Designing a minibinder for PTS transporter subunit EIIB

The site on PTS transporter subunit EIIB, from Lactobacillales, mixes exposed hydrophobic side chains with charges of both signs across loops, strands and a helix. A binder must cover the former without stranding the latter away from water. Every structure and outcome here was computed, and none was measured.

Target sequence: MDYKELATNILKNVGGKENVNDVIHCVTRLRFHLKDESKANDTAIKNMDGVMDVIHAGGQYQVVIGPQVDDVYDALVKVGCFQKKEEVSLDQGQNDEKNMVKKIKNRKDYFLDF

Starting binder, 76 residues in four helices: SEREWILEELRDIRLYFSKSKDKKLSKEAKRALKKFLSNSNIKELWLEFNKDQEFKTIKEVKQAFDDLIKFIKEAQ

The predicted pose of the binder on its target:
């Protein structure tokens, strides 16, 4: 996969670098803060090789890449001259994860409720 | 929320495997699964839910994600 080519095509189809306030990523998605989401071509982006989906959520234009998101983001930062930012994660809300792990360990009780 | 973030990650990973036309778990698919788990908030959940299950097919991996997603949704 040519990450530079994919990043260039995504950037063009979100309305160009001038339409992008910033871009961050999680483990699977590019997350754009666009000035005007109506300039983005959802269908064109969804159909790109290396793009799994496009989602409008949380005031973000999200492009689901999957396991190669780090490589695409690195290329995107270079192509668009964006400030590189760290991966977004769940550091602040780990209590629910711990509770879910406990429920998995005790899933015999959960299964009996089934 | 944390729960929604975890389900979002699971959905994206499940979608990755949905797009495979392979029956066997290819070297590329194994590498992708490893990458998802090494950096994700679901690593502990996945390892605990599946224990030492060895996956041989894409179908088995898809089913394991479907089962974990269902468990998390229902364990509320």
């Amino acid at each position: 996969m040519d990450y530079k080519e994919l990043a260039t095509n995504i950037l063009k189809n979100v309305g160009g670098k001038e339409n992008v306030n910033d871009v961050i990523h999680c483990v699977t998605r590019l997350r754009f803060h666009l000035k005007d989401e109506s300039k983005a071509n959802d269908t064109a982006i969804k159909n790109m090789d290396g793009v799994m989906d496009v989602i409008h959520a949380g005031g973000q234009y999200q492009v689901v890449i999957g396991p190669q998101v780090d490589d695409v983001y690195d290329a995107l930062v270079k192509v668009g001259c964006f400030q590189k930012k760290e991966e977004v994660s769940l550091d602040q809300g780990q209590n629910d994860e711990k509770n879910m792990v406990k429920k998995i360990k005790n899933r015999k009780d959960y299964f009996l409720d089934f | 929320s944390e729960r929604e973030w975890i389900l979002e990650e699971l959905r994206d990973i499940r979608l990755y495997f949905s797009k495979s036309k392979d029956k066997k778990l290819s070297k590329e698919a194994k590498r992708a699964l490893k990458k998802f788990l090494s950096n994700s908030n679901i690593k502990e959940l996945w390892l605990e839910f599946n224990k030492d299950q060895e996956f041989k097919t894409i179908k088995e991996v898809k089913q394991a994600f479907d089962d974990l997603i269902k468990f998390i949704k229902e364990a509320q």

Each trial was compared with the template, the best design up to that point. Substituted residues are the binder's, and the residues they touch are the target's. Substitutions came in threes, so individual explanations are inferences.

Trial 1 combined K19T, E44A and L45I. K19 had touched M52, E44 had touched V101, and L45 had lain against the target helix at E97, M100, V101 and I104. The predicted binding outlook was negative. T19 lost M52, A44 met E97 instead of V101, and I45 kept only E97 and M100, suggesting that shorter or differently branched side chains covered too little.

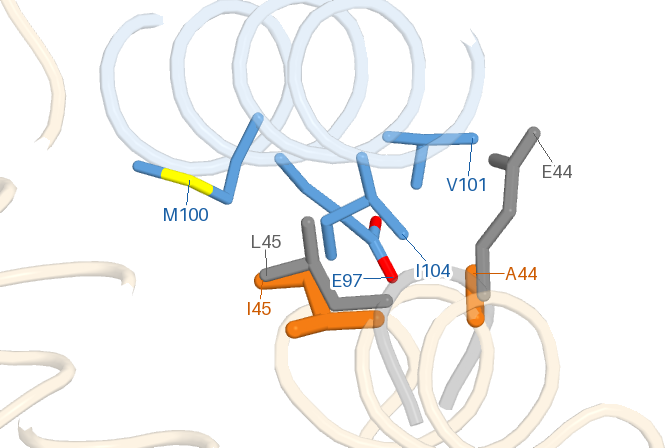
L45I and E44A near target E97, M100, V101 and I104, with old side chains gray, new ones orange and target residues blue. Each close-up shows one of several predicted models, with close polar atoms joined by dashes; the text goes by what most predictions agree on, which may be fewer bonds.

Trial 2 made E9A, Y16A and E74L. E9 had touched V27 and Y16 had spanned M52 and P67, while E74 had no steady partner. The set probably impaired binding severely. No reliable bound arrangement emerged, so the contacts could not explain why.

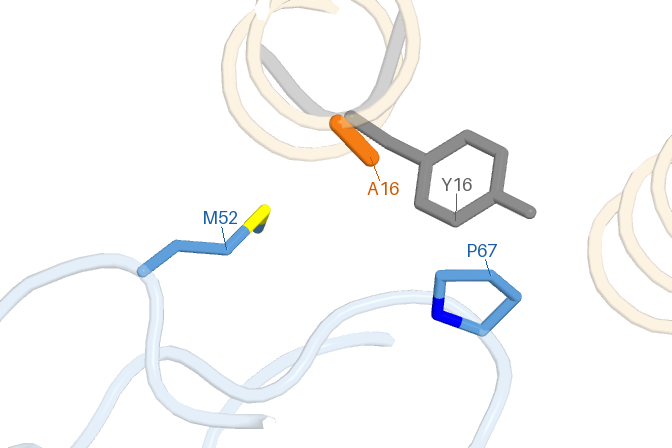
Y16A beside target M52 and P67.

Trial 3 introduced Y16W, K35R and N41T. Y16 had covered M52 and P67, K35 had hydrogen-bonded to the P67 backbone, and N41 had touched L90. The computed verdict was a gain, and all three entered the template. W16 kept both partners with a broader ring, R35 formed a salt bridge with E87, and T41 hydrogen-bonded to E97. Any of these could have helped.

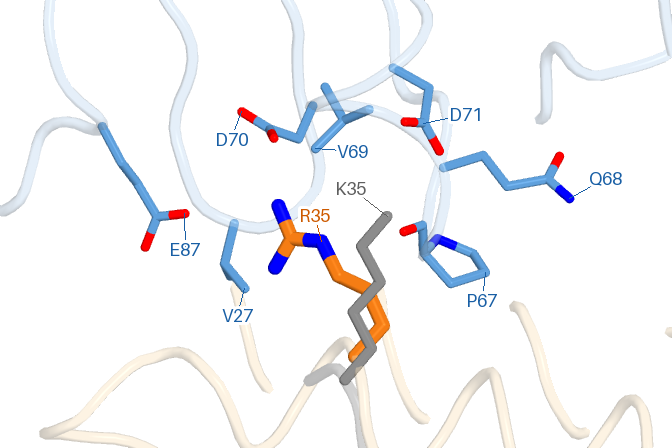
K35R among target residues including P67, D71 and E87.

Trial 4 tried W5T, W16F and E48W. W5 had rested on C26, R31, V88 and L90, W16 on M52 and P67, and E48 on V101, I104 and K105. Predicted binding was far weaker than the template's. The binder shifted, T5 lost steady contact and W48 kept only K105, although F16 retained both partners. Removing the broad ring at position 5 was a plausible cost.

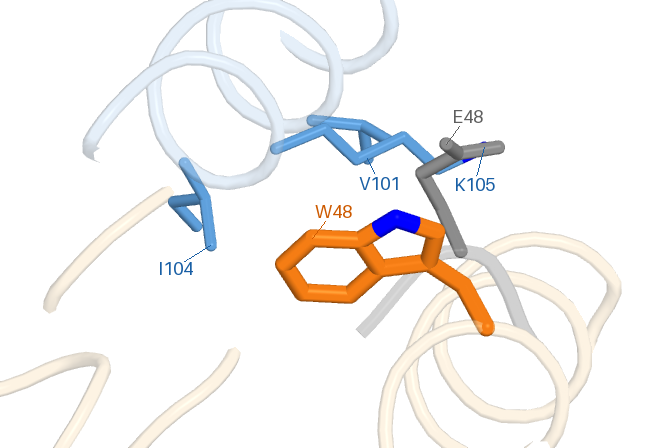
E48W beside target V101, I104 and K105.

Trial 5 brought E2I, I13T and T41N. E2 had sat near the acidic D96 and E97, I13 had grazed T28, and T41 had hydrogen-bonded to E97. Modeled binding appeared essentially unaffected, and the template stayed. I2 met G93, D96 and E97 without charge repulsion, and T13 reached P67. N41 lost its hydrogen bond and binder R35 its salt bridge, so gains and losses may have canceled.

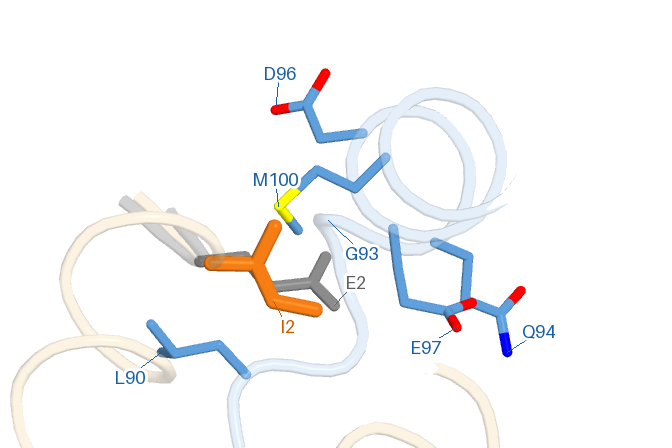
E2I near target G93, D96 and E97.

Trial 6 combined E2K, W5F and R35G. E2 had touched D96, W5 had covered C26, R31, V88 and L90, and R35 had engaged P67 and E87. The predicted outlook was strongly negative. K2 met L90 without pairing with either nearby acid, F5 lost R31, and G35 had no steady contact. Lost coverage, or glycine loosening the second helix, may have been responsible.

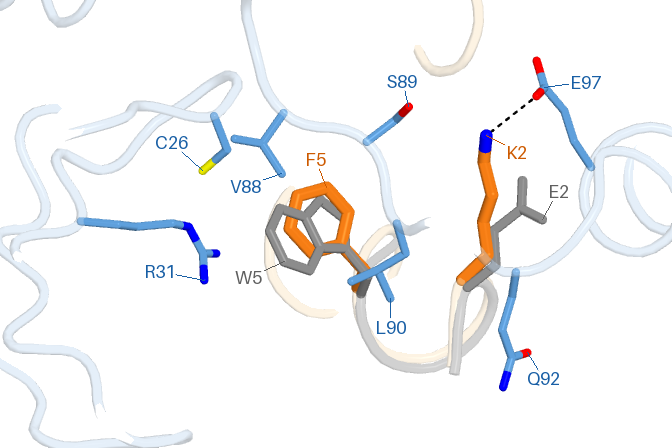
E2K and W5F near target C26, R31, V88, L90 and E97.

Trial 7 made L45H, E48Y and F71Y. L45 had touched M100, V101 and I104; E48, V101, I104 and K105; and F71, K103, I104 and R107. The set probably impaired binding. Y48 met I104 and R107, but H45 only brushed M100 and Y71 lost steady contact. Polar groups at 45 and 71 seemed poorly suited to this hydrophobic face.

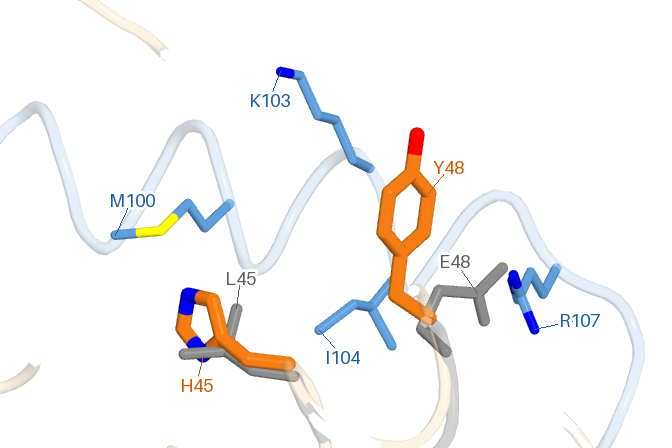
E48Y and L45H near target M100, K103, I104 and R107, with the old binder overlaid on the new pose.

Trial 8 introduced E2F, A32G and D67E. E2 had lain near D96 and E97, A32 had touched P67, and D67 had no steady partner. The computed verdict was a gain, and all three were carried forward. F2 contacted D96, E97 and M100, plausibly trading repulsion for hydrophobic contact, while G32 only skimmed P67 and E67 stayed free. Elsewhere, binder E9 gained hydrogen bonds to V27 and T28, and binder R35 switched from target E87 to D71.

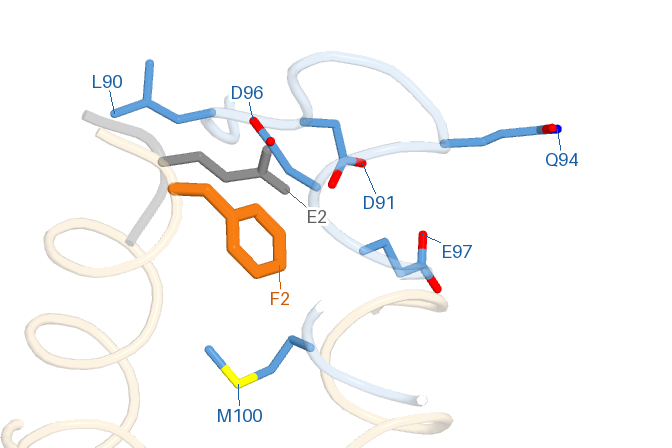
E2F beside target D96, E97 and M100.

Trial 9 tried E9F, F36I and F71E. E9 had hydrogen-bonded to the V27–T28 loop, F36 had covered that loop, and F71 had touched K103, I104 and R107. Predicted binding fell far below the template's. F9 still touched the loop but could not hydrogen-bond, I36 touched P67 instead, and E71 kept only a salt bridge to R107. An exposed ion pair probably compensated poorly for lost aromatic contact.

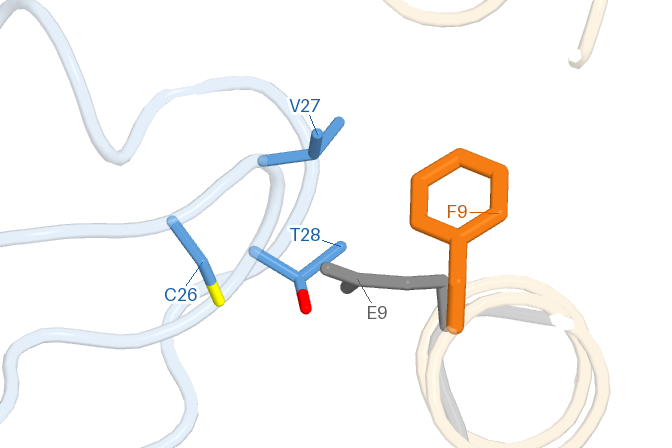
E9F beside target C26, V27 and T28.

Trial 10 brought R3S, I13M and K73E. I13 had touched P67, while R3 and K73 had no steady partners. Modeled binding appeared enhanced, and all three joined the template. M13 bridged T28 and P67, perhaps because its flexible chain fitted between the loops. S3 merely grazed M100 and E73 made no steady contact, though indirect contributions remained possible.

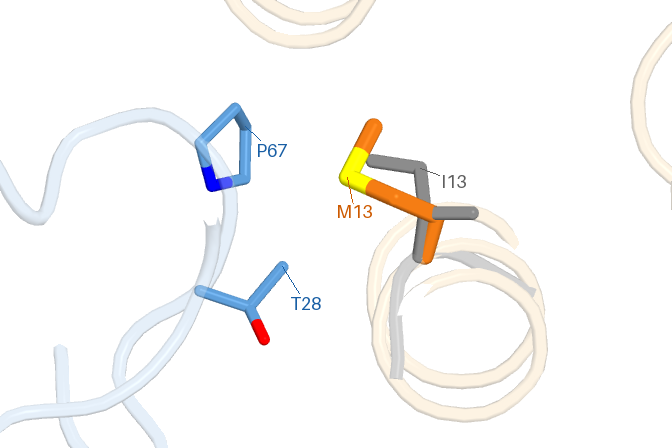
I13M beside target T28 and P67.

Trial 11 combined F2L, K19R and L68E. F2 had covered D96, E97 and M100, K19 had touched M52, and L68 had brushed I104. The predicted outlook was sharply negative. The binder moved, L2 kept only E97, R19 retained M52, and E68 paired with K108. Binder L45 also lost M100, so the new ion pair may have come at the expense of hydrophobic fit.

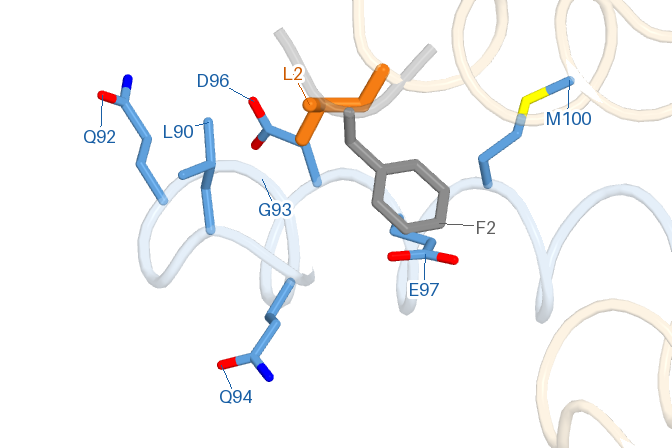
F2L near target D96, E97 and M100.

Trial 12 made E9M, R35L and I42Y. E9 had hydrogen-bonded to V27 and T28, R35 had touched P67 and paired with D71, and I42 had touched V27. The set probably made little difference to binding and was not adopted. M9 lay against C26 and V27, L35 against P67, and Y42 against V27. The lost polar bonds therefore seemed replaceable when nonpolar contact persisted.

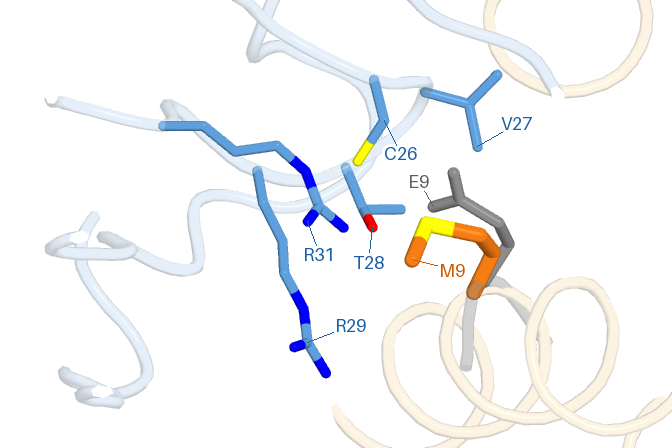
E9M beside target C26, V27 and T28.

Trial 13 introduced R31Y, F49D and F71D. R31 had no steady partner, whereas F49 and F71 had both covered I104 and R107. The computed verdict was a loss. Y31 stayed free, both aspartates paired with K108, and the one at 71 also paired with R107 and touched I104. Binder L45 and E48 lost I104, again suggesting that salt bridges could not replace hydrophobic coverage here.

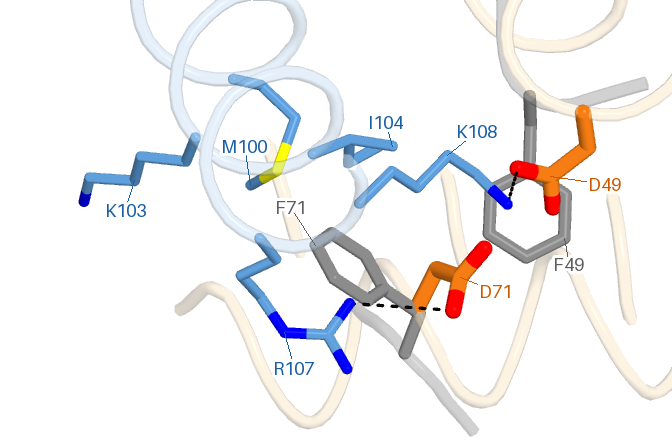
F71D and F49D near target I104, R107 and K108.

Trial 14 tried W16L, G32A and L45R. W16 had spanned M52 and P67, G32 had skimmed P67, and L45 had covered M100, V101 and I104. This variant was predicted to bind far more weakly. L16 and A32 kept their partners, but R45 paired with E97 and left M100 and I104. Like the other replacements for L45, it uncovered I104, a likely cost.

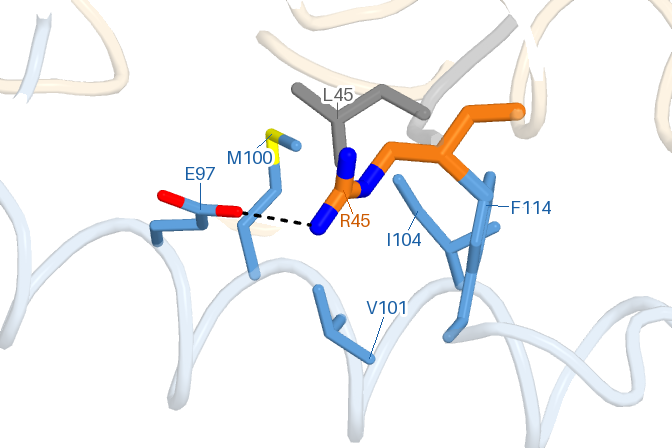
L45R near target E97, M100, V101 and I104.

Trial 15 brought E9H, M13I and F36R. E9 had hydrogen-bonded to the V27–T28 loop, M13 had bridged T28 and P67, and F36 had covered V27 and T28. Modeled binding appeared greatly impaired. H9 bonded to T28 but lost the backbone bonds, I13 kept both partners, and R36 turned to P67 and a salt bridge with D70. Withdrawing the phenyl ring from the loop probably hurt.

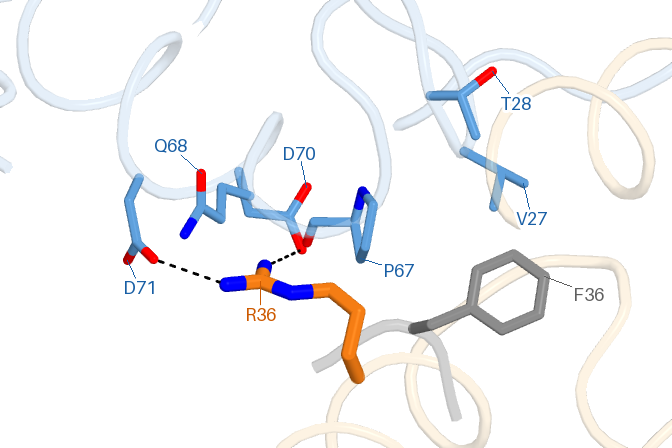
F36R near target V27, T28, P67 and D70.

Trial 16 combined E8P, E44R and E48M. E8 had paired with R29 and R31, E44 had touched V101 near E97, and E48 had touched I104 and K105. The predicted outlook was neutral, and the template stood. P8 lost the salt bridges, R44 exchanged like-charge proximity to E97 for proximity to K105, and M48 touched V101 and K105. The contacts did not explain why a proline within a helix was tolerated.

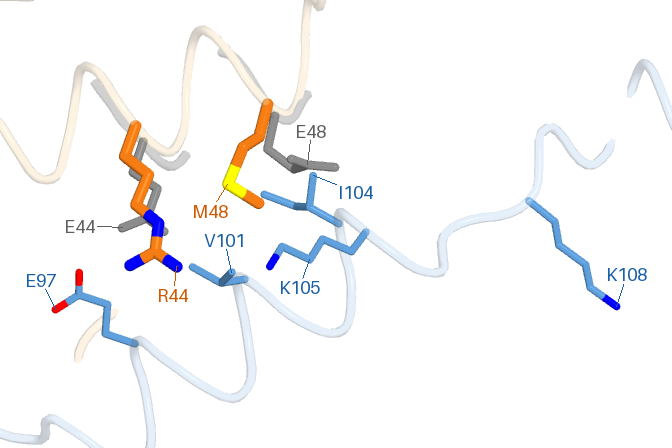
E48M and E44R near target E97, V101, I104 and K105.

The best design was the template from trial 10, carrying E2F, R3S, I13M, Y16W, A32G, K35R, N41T, D67E and K73E. Its interface was modeled with confidence, and its predicted binding was far better than the start's.

Final sequence: SFSEWILEELRDMRLWFSKSKDKKLSKEAKRGLKRFLSNSTIKELWLEFNKDQEFKTIKEVKQAFDELIKFIEEAQ

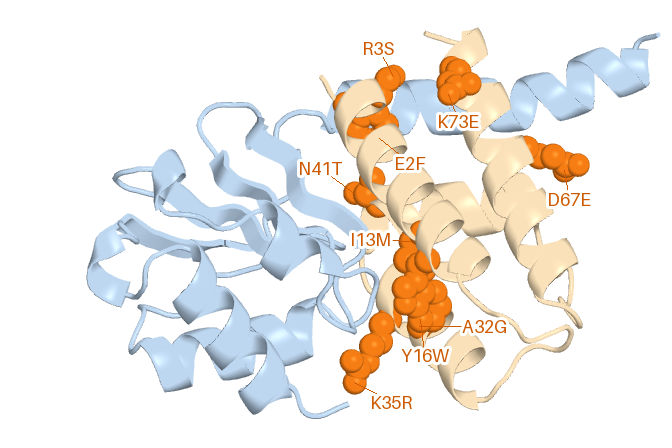
The final complex, with the target pale blue, the binder pale orange and side chains differing from the start as orange spheres.

The predictions favored hydrophobic coverage of two target regions, though no substitution was tested alone. On the loops and strands, they favored binder W5 near target L90, W16 across M52 and P67, F36 over V27 and T28, and M13 between T28 and P67. Position 9 accepted glutamate or methionine, both flexible and unbranched, and position 35 accepted arginine or leucine against target P67. Binder D12, never varied, kept its bonds to target T28 and R29.

On the target helix, the predictions favored binder F2 near M100, L45 across M100, V101 and I104, and F49 and F71 over I104 and R107. Binder positions 8, 44 and 48 tolerated some change. The predictions argued against shrinking the tryptophans, putting rings at 9 or 48, and trading the hydrophobic side chains at 36, 45, 49, 68 or 71 for charged ones, even where a new salt bridge formed.